# Nanobody design against a Kyrpidia NUDIX hydrolase

This site mixes nonpolar side chains on strands and helices with loops bearing both positive and negative charges. A binder has to cover the greasy surface without burying polar groups unpaired. The target is a NUDIX hydrolase from Kyrpidia, possibly a single domain of it, and the binder is a 114-residue nanobody. All structures here are models, and every effect on binding is a prediction, not a measurement.

Target sequence: MRHSVLVFICALEPLRVLLLKRTAERGGWWQPVTGHVESGERPEEAAGRETREETGWMPDRLIRTPWTAQFEHLGQTYRHTVWIACCPRPFVPHLSSEHTDSRWVDPGRAEKMLFWPDNRELLFRVTDWLERQRRMDGGIT

Starting nanobody: QVQLVESGGGLVQAEGSLRLSCLVSGDYLSVFFMGWYRQAPGKQREFVARILILGSIKYADSVRGRFTISKDNSKKTLYLQMGSLQPEDTAVYYCRLNGFNGYWGQGTQVTVSS

Structure prediction before any mutation:
């Protein structure tokens, strides 16, 4: 079992999700930030490191979700821990060599663009939860 | 799992000050909305102060300028500094943390005598 992180980067005003497009030789699909947890590294450290490496942005804070995902690749089983990183508004990421494009999209568009069904399910949970938090902010006076 | 313990309540004279603390035990990284609520006898629980998901702060109008919310992530503690206390501030004060679940503390009594 190898560990990895999945980071959903979300702008809140309005709610948008950052997706990254893998290079063609790596499959060419749209995904959130993802990467392996390195030896001696905590998952929260990996989530911050991968976010910085893949986008050039260091979030002020990471949110650990209660969700995980599991997948197999080349005979190895991986377990994602799922993280959220929030910003107020979209920014222009500085992409690593692993990605050729980025896009800020609304949750419905993000669901259609994401290649892996598990990522679509996790996206729904993340964005549904964020919408509820935003409504709670608006309901307190 | 997250548990909350409030402390710092007590009896104070009008115009006095108190500092409430809320110690968080357990998974602090899963918690990111932090706030204080209060409930006076015979009234519904009301919002006092909250730190929002991006770090900005909101106060109820009745406490703005008198109360200050803050946190210390290294101590996993949320604070409420209450100044210029008045008898109408008398209530049980509750710490609330929101993550994927909502968590309430047991409350701490604040009594402001005239």
């Amino acid at each position: 079992m190898r560990h990895s992180v999945l980071v959903f980067i979300c702008a809140l005003e309005p709610l948008r999700v950052l997706l990254l497009k893998r290079t063609a030789e790596r499959g060419g699909w749209w995904q959130p930030v993802t990467g392996h947890v390195e030896s001696g590294e905590r998952p929260e450290e990996a989530a911050g490191r991968e976010t910085r490496e893949e986008t050039g942005w260091m979030p002020d804070r990471l949110i650990r979700t209660p969700w995980t995902a599991q997948f197999e690749h080349l005979g190895q089983t991986y377990r994602h821990t799922v993280w959220i990183a929030c910003c107020p508004r979209p920014f222009v990421p500085h992409l690593s060599s692993e990605h050729t494009d980025s896009r800020w999209v609304d949750p419905g568009r993000a669901e259609k663009m994401l290649f892996w069904p598990d990522n679509r399910e996790l996206l729904f949970r993340v964005t549904d939860w964020l919408e509820r938090q935003r409504r709670m902010d608006g309901g307190i006076t | 799992q997250v548990q909350l313990v409030e402390s710092g309540g007590g009896l104070v004279q009008a115009e006095g000050s108190l500092r409430l603390s809320c110690l968080v035990s357990g998974d602090y990284l899963s918690v990111f909305f932090m706030g204080w609520y209060r409930q006076a006898p015979g009234k519904q629980r009301e919002f006092v102060a909250r730190i929002l998901i991006l770090g900005s702060i909101k106060y109820a109008d009745s406490v703005r300028g008198r109360f200050t919310i803050s946190k210390d992530n290294s101590k996993k503690t949320l604070y409420l500094q209450m100044g210029s206390l008045q008898p109408e501030d008398t209530a049980v004060y509750y710490c609330r943390l929101n993550g994927f679940n909502g968590y309430w503390g047991q409350g701490t009594q604040v009594t402001v005598s005239s």

Numbering is sequential along each chain and follows no antibody scheme. Substituted residues always belong to the binder, and the residues they touch to the target. Each variant is built on and compared with the current lead, initially the starting nanobody.

## F32Y + F33P

In CDR1, Phe32 lies against the target's Arg61, Ile63 and Trp129 and makes a backbone hydrogen bond to Arg61, while Phe33 rests on Gln133. Predicted binding is stronger with both replaced, and this variant becomes the current lead.

Tyr32 keeps Ile63 and Trp129, gives up Arg61 and hydrogen-bonds to the backbone of Arg64. Pro33 meets Trp129, and its ring may stiffen the loop. The gain comes despite a lost salt bridge between binder Asp27 and target Arg64, and cannot be assigned to either substitution alone.

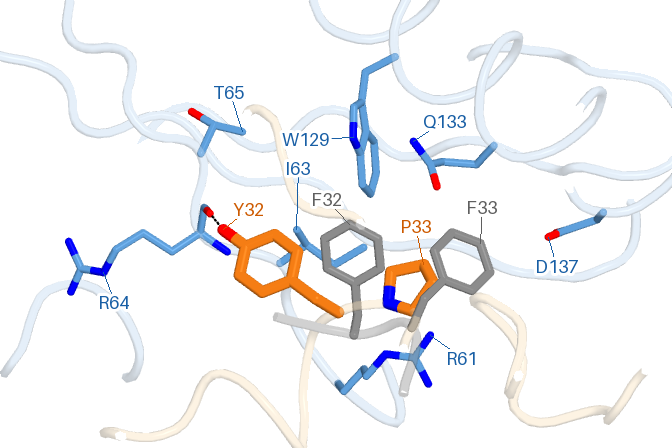
F32Y + F33P near target Ile63, Arg64, Trp129 and Gln133, with old side chains in gray, new ones in orange and target residues in blue. Each close-up shows one of several predicted models, with close polar atoms joined by dashes; only those that persist from model to model count as bonds in the text.

## Y32F + P33A

Tyr32 contacts the target's Ile63, Trp129 and Arg64 backbone, and Pro33 sits on Trp129. The variant is predicted to bind far more weakly and is dropped.

No reliable binding geometry emerges. Since the starting nanobody already accommodates Phe32, suspicion falls on alanine, which lacks proline's backbone constraint.

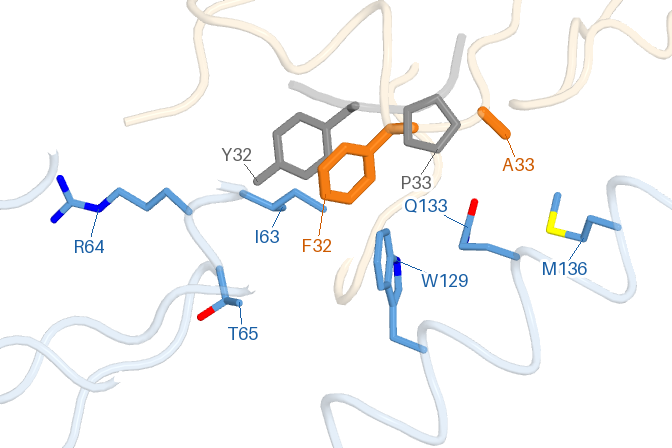
Y32F + P33A beside target Ile63, Arg64, Trp129 and Gln133.

## S30F + L54G

Ser30 in CDR1 only grazes the target's Arg61, whereas Leu54 in CDR2 nestles among Leu12, Cys86, Cys87 and Pro88. Predicted binding is much weaker, so neither substitution is kept.

The model cannot place this binder with confidence. Glycine would leave a nonpolar patch uncovered, though the bulk added at position 30 could also be responsible.

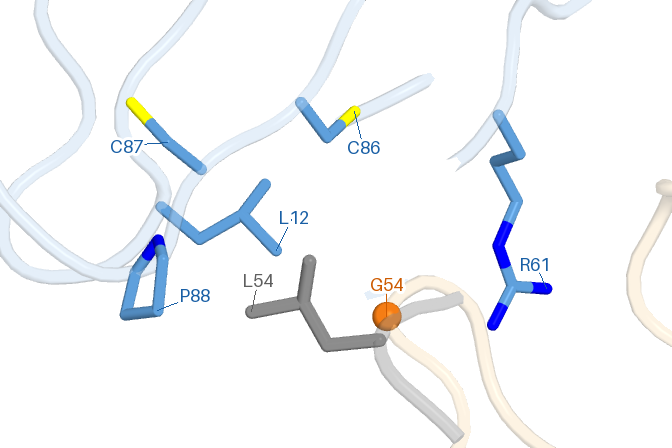
L54G with target Leu12, Cys86, Cys87 and Pro88.

## Y28D

Tyr28 in CDR1 has no persistent contact with the target. With aspartate here, the nanobody is predicted to bind more tightly and takes over as the current lead.

Asp28 makes no lasting contact either. Elsewhere, binder Val31 gains target Arg61, Pro33 reaches Gln133, and Tyr37 hydrogen-bonds to the Asp137 backbone, while binder Arg50 leaves Met136. The effect seems indirect, and the contacts do not reveal its cause.

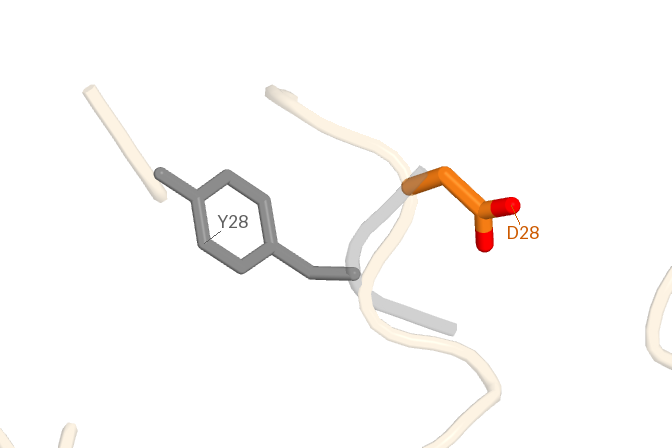
Y28D, with no target residue close enough to draw.

## F100S

Phe100 in CDR3 is surrounded by the target's Ile63, Thr65, Pro66, Trp67, Ile84 and Trp129. Serine makes predicted binding far weaker, and the phenylalanine stays.

The variant finds no dependable position on the target. A small polar side chain presumably cannot fill this largely hydrophobic pocket, which marks Phe100 as a likely anchor.

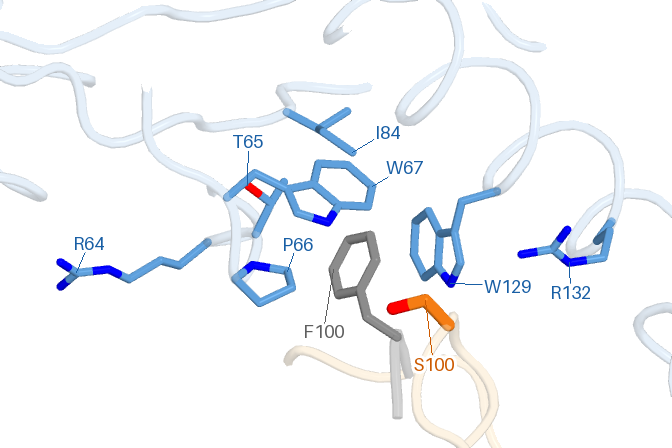
F100S laid onto the earlier design's pose, with target Thr65, Pro66, Trp67, Ile84 and Trp129.

## V31A + Y32M

Val31 leans on the target's Arg61 and Ile63, next to Tyr32 with its contacts to Ile63, Trp129 and the Arg64 backbone. This variant is predicted to bind more weakly and is set aside.

Ala31 retains only Ile63, and Met32 merely brushes Ile63 and Arg64. Thinner packing in CDR1 probably outweighs a new salt bridge between binder Arg50 and target Asp137.

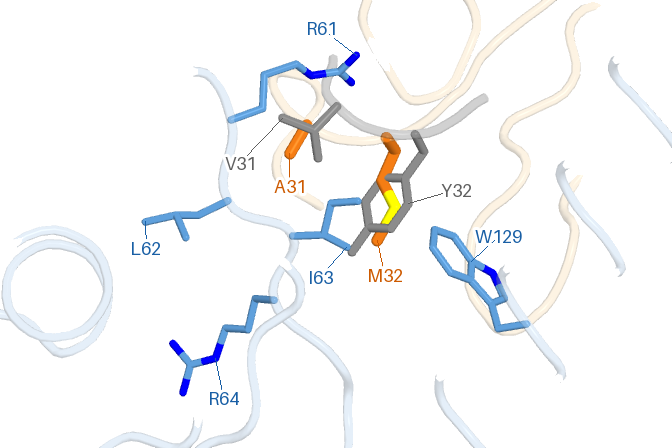
V31A + Y32M near target Arg61, Ile63, Arg64 and Trp129.

## P33H

Pro33 rests against the target's Trp129 and Gln133. With histidine, predicted binding is much weaker, so the current lead stands.

The modeled complex is too uncertain to show contacts. Histidine is larger and more polar and frees the backbone, so it may disturb both the fit and the loop's shape.

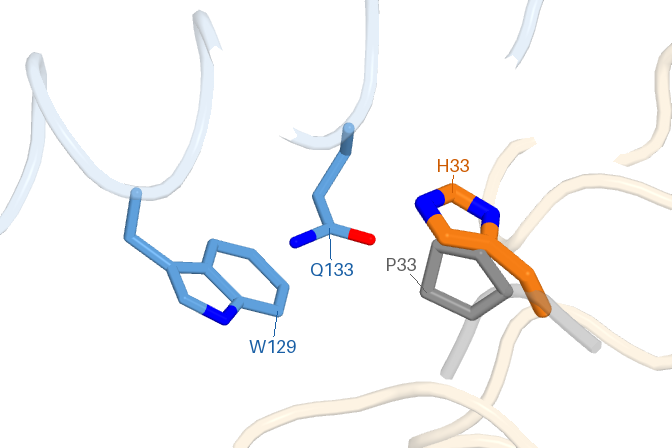
P33H beside target Trp129 and Gln133.

## I53L + N98E

Ile53 in CDR2 touches the target's Ile63, Cys86, Trp129 and Gln133. Asn98 in CDR3 skims Trp129, Gln133, Asp137, Gly138 and Ile140. Together the substitutions give weaker predicted binding and are discarded.

Leu53 trades Gln133 for Leu12 and makes a backbone hydrogen bond to Arg61. Glu98 contacts Met136 and forms a backbone hydrogen bond to Trp129. These contacts do not explain the decline, although a carboxylate near target Asp137 could be unfavorable.

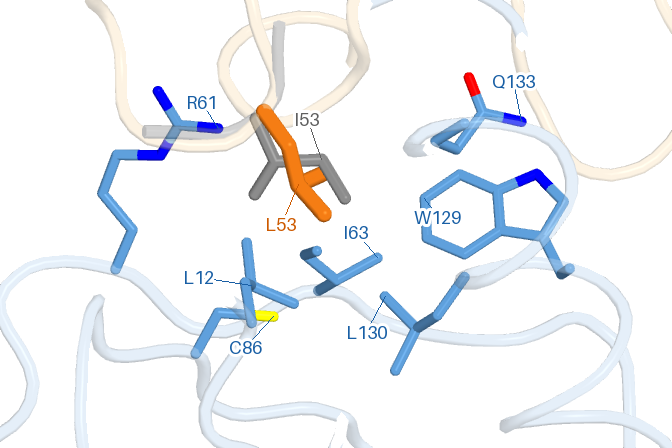
I53L among target Leu12, Arg61, Ile63, Cys86, Trp129 and Gln133.

## Y32F + G102S

Tyr32 covers the target's Ile63 and Trp129 and hydrogen-bonds to the Arg64 backbone, while Gly102 in CDR3 has no regular partner. Predicted binding is stronger, and both substitutions enter the current lead.

Phe32 preserves the packing without the hydrogen bond, suggesting that the ring matters more than the hydroxyl. Ser102 makes no stable contact, and which substitution helps is unresolved. The result also points to alanine as the problem in Y32F + P33A.

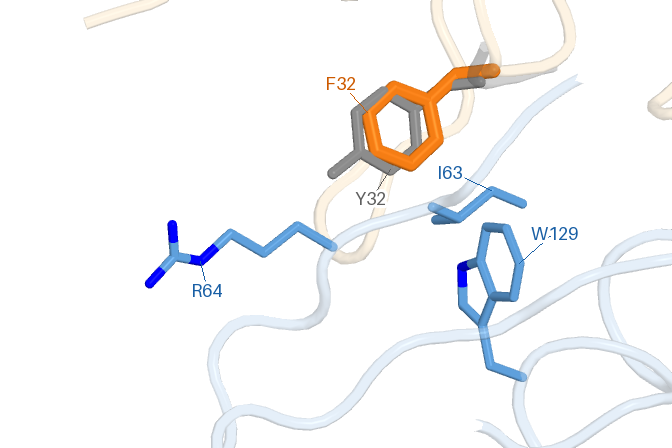
Y32F with target Ile63, Arg64 and Trp129.

## V31F + P33L

Val31 lies on the target's Arg61 and Ile63, and Pro33 now only just reaches Gln133. The nanobody is predicted to bind more weakly with this pair, which is not retained.

Leu33 settles against Trp129 and Gln133, but Phe31 loses steady contact, and binder Phe100 slips off target Ile84. The larger side chains may shift the binder enough to loosen its anchor.

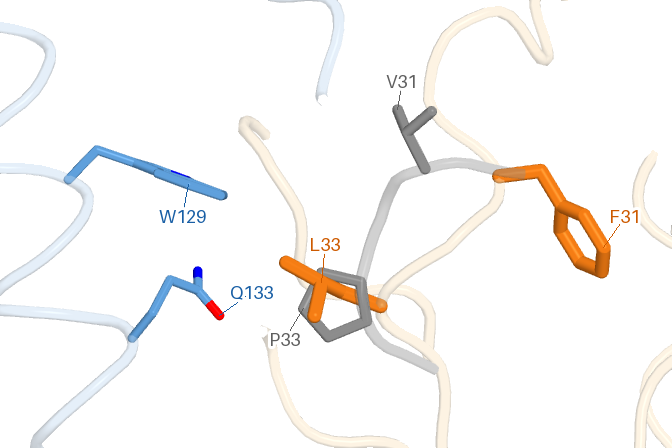
V31F + P33L near target Trp129 and Gln133, with the old binder laid onto the new pose.

## G55D

Gly55 in CDR2 makes glancing contact with the target's Arg61. Aspartate gives stronger predicted binding, and the variant becomes the current lead.

Asp55 forms a salt bridge with Arg61, the likely source of the gain. Binder Lys71 also sits near that arginine, so the carboxylate may ease repulsion between the positive charges. Binder Ile53 loses its backbone hydrogen bond to Arg61.

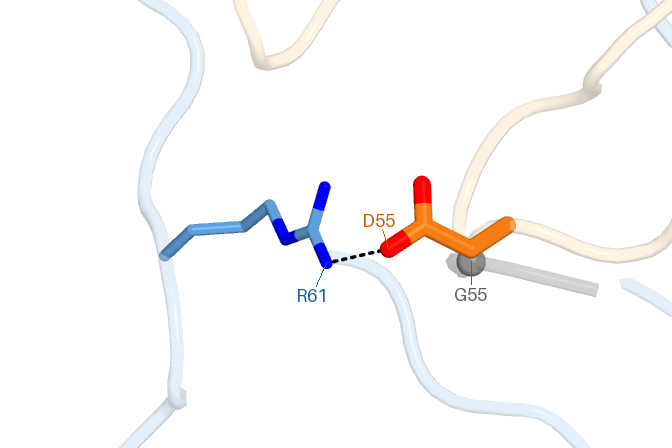
G55D next to target Arg61.

## L54Y

Leu54 occupies the patch formed by the target's Leu12, Cys86, Cys87 and Pro88. Predicted binding is weaker with tyrosine, so leucine remains.

Tyr54 keeps those partners, adds Arg61, and hydrogen-bonds to Asp60 and the Cys86 backbone. However, binder Val31 loses target Arg61 and Ile53 loses Gln133. The ring may be displacing its neighbors, so extra contacts need not mean a better fit.

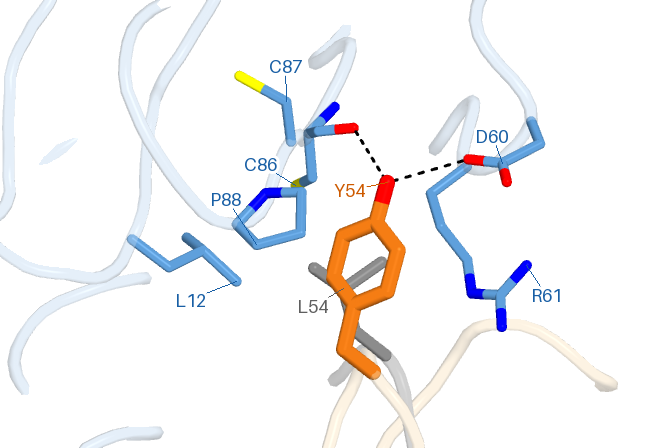
L54Y with target Leu12, Asp60, Arg61, Cys86, Cys87 and Pro88.

## F32L + D55L

Phe32 spans the target's Ile63 and Trp129, and Asp55 pairs with Arg61. The double leucine variant is predicted to bind far more weakly and goes no further.

Leu32 reaches only Trp129, and Leu55 touches Arg61 without balancing its charge. The missing ring and the missing salt bridge could both contribute.

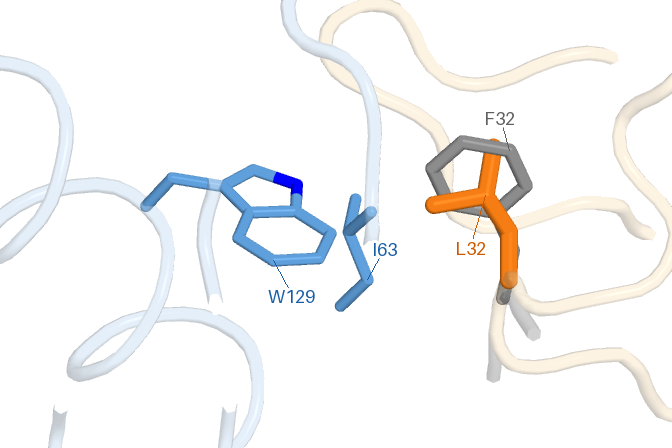
F32L beside target Ile63 and Trp129.

## P33I + R96Y

Pro33 contacts the target's Gln133, and Arg96 in CDR3 hydrogen-bonds to the backbone of Asp137 and Gly138. Predicted binding is much weaker after these substitutions, and the current lead is unchanged.

No trustworthy arrangement of the complex is found. Tyrosine is probably a poor stand-in for a guanidinium that donates to backbone carbonyls, but losing proline could be enough by itself.

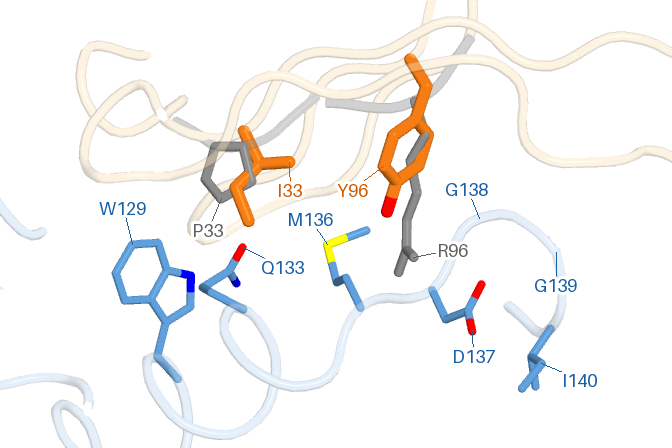
P33I + R96Y near target Trp129, Gln133, Asp137 and Gly138.

## V31Y

Val31 sits against the target's Arg61 and Ile63. With tyrosine in its place, the binder is predicted to bind far more weakly, and valine is kept.

Tyr31 touches the same residues, but binder Tyr37 and Arg50 lose hydrogen bonds to the backbone of target Asp137 and Gln133, respectively. As with Phe31, a large ring may nudge the whole binder out of position.

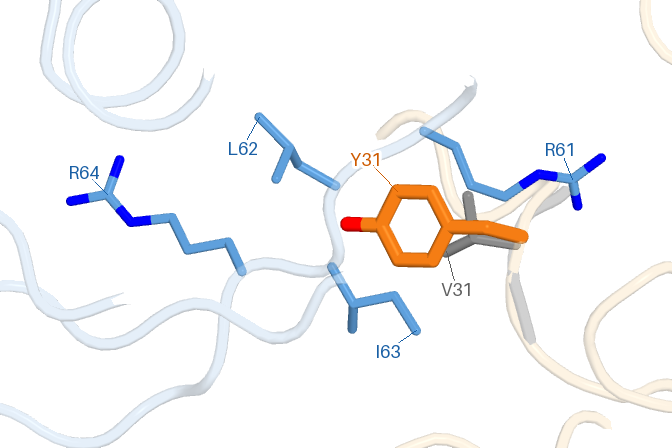
V31Y with target Arg61, Leu62, Ile63 and Arg64.

## The final design

The best design is the G55D variant, which carries Y28D + F33P + G55D + G102S relative to the start, with position 32 back at phenylalanine. Its predicted binding is far stronger than the starting nanobody's, and its interface is modeled with confidence.

Final sequence: QVQLVESGGGLVQAEGSLRLSCLVSGDDLSVFPMGWYRQAPGKQREFVARILILDSIKYADSVRGRFTISKDNSKKTLYLQMGSLQPEDTAVYYCRLNGFNSYWGQGTQVTVSS

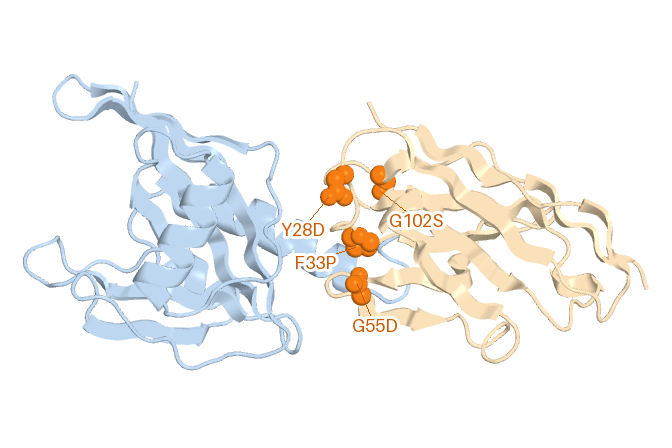
The whole final complex, with the target in pale blue, the binder in pale orange and side chains that differ from the start as orange spheres.

## What this target wants

The predictions favor a hydrophobic center around the target's Ile63 and Trp129. Binder Phe100 fills the adjoining pocket, and position 32 does best with an aromatic ring. Binder Ile53 and Leu54 extend the cover to target Leu12 and Cys86, with leucine preferred at 54. In CDR1, compact Val31 and rigid Pro33 are favored: every variant replacing either has weaker predicted binding.

At the edges, the models favor polar partners. Binder Asp55 pairs with target Arg61, while Tyr37, Arg50 and Arg96 hydrogen-bond to the target backbone between Gln133 and Gly138. Binder Asp28 helps without steady contact, and the contribution of Ser102 is uncertain.

The predictions argue against a small polar residue at binder position 100, bulky rings at 31 or 54, and giving up Pro33. Losing the ring at 32 or the charge at 55 or 96 also looks costly, though those substitutions occur only alongside others.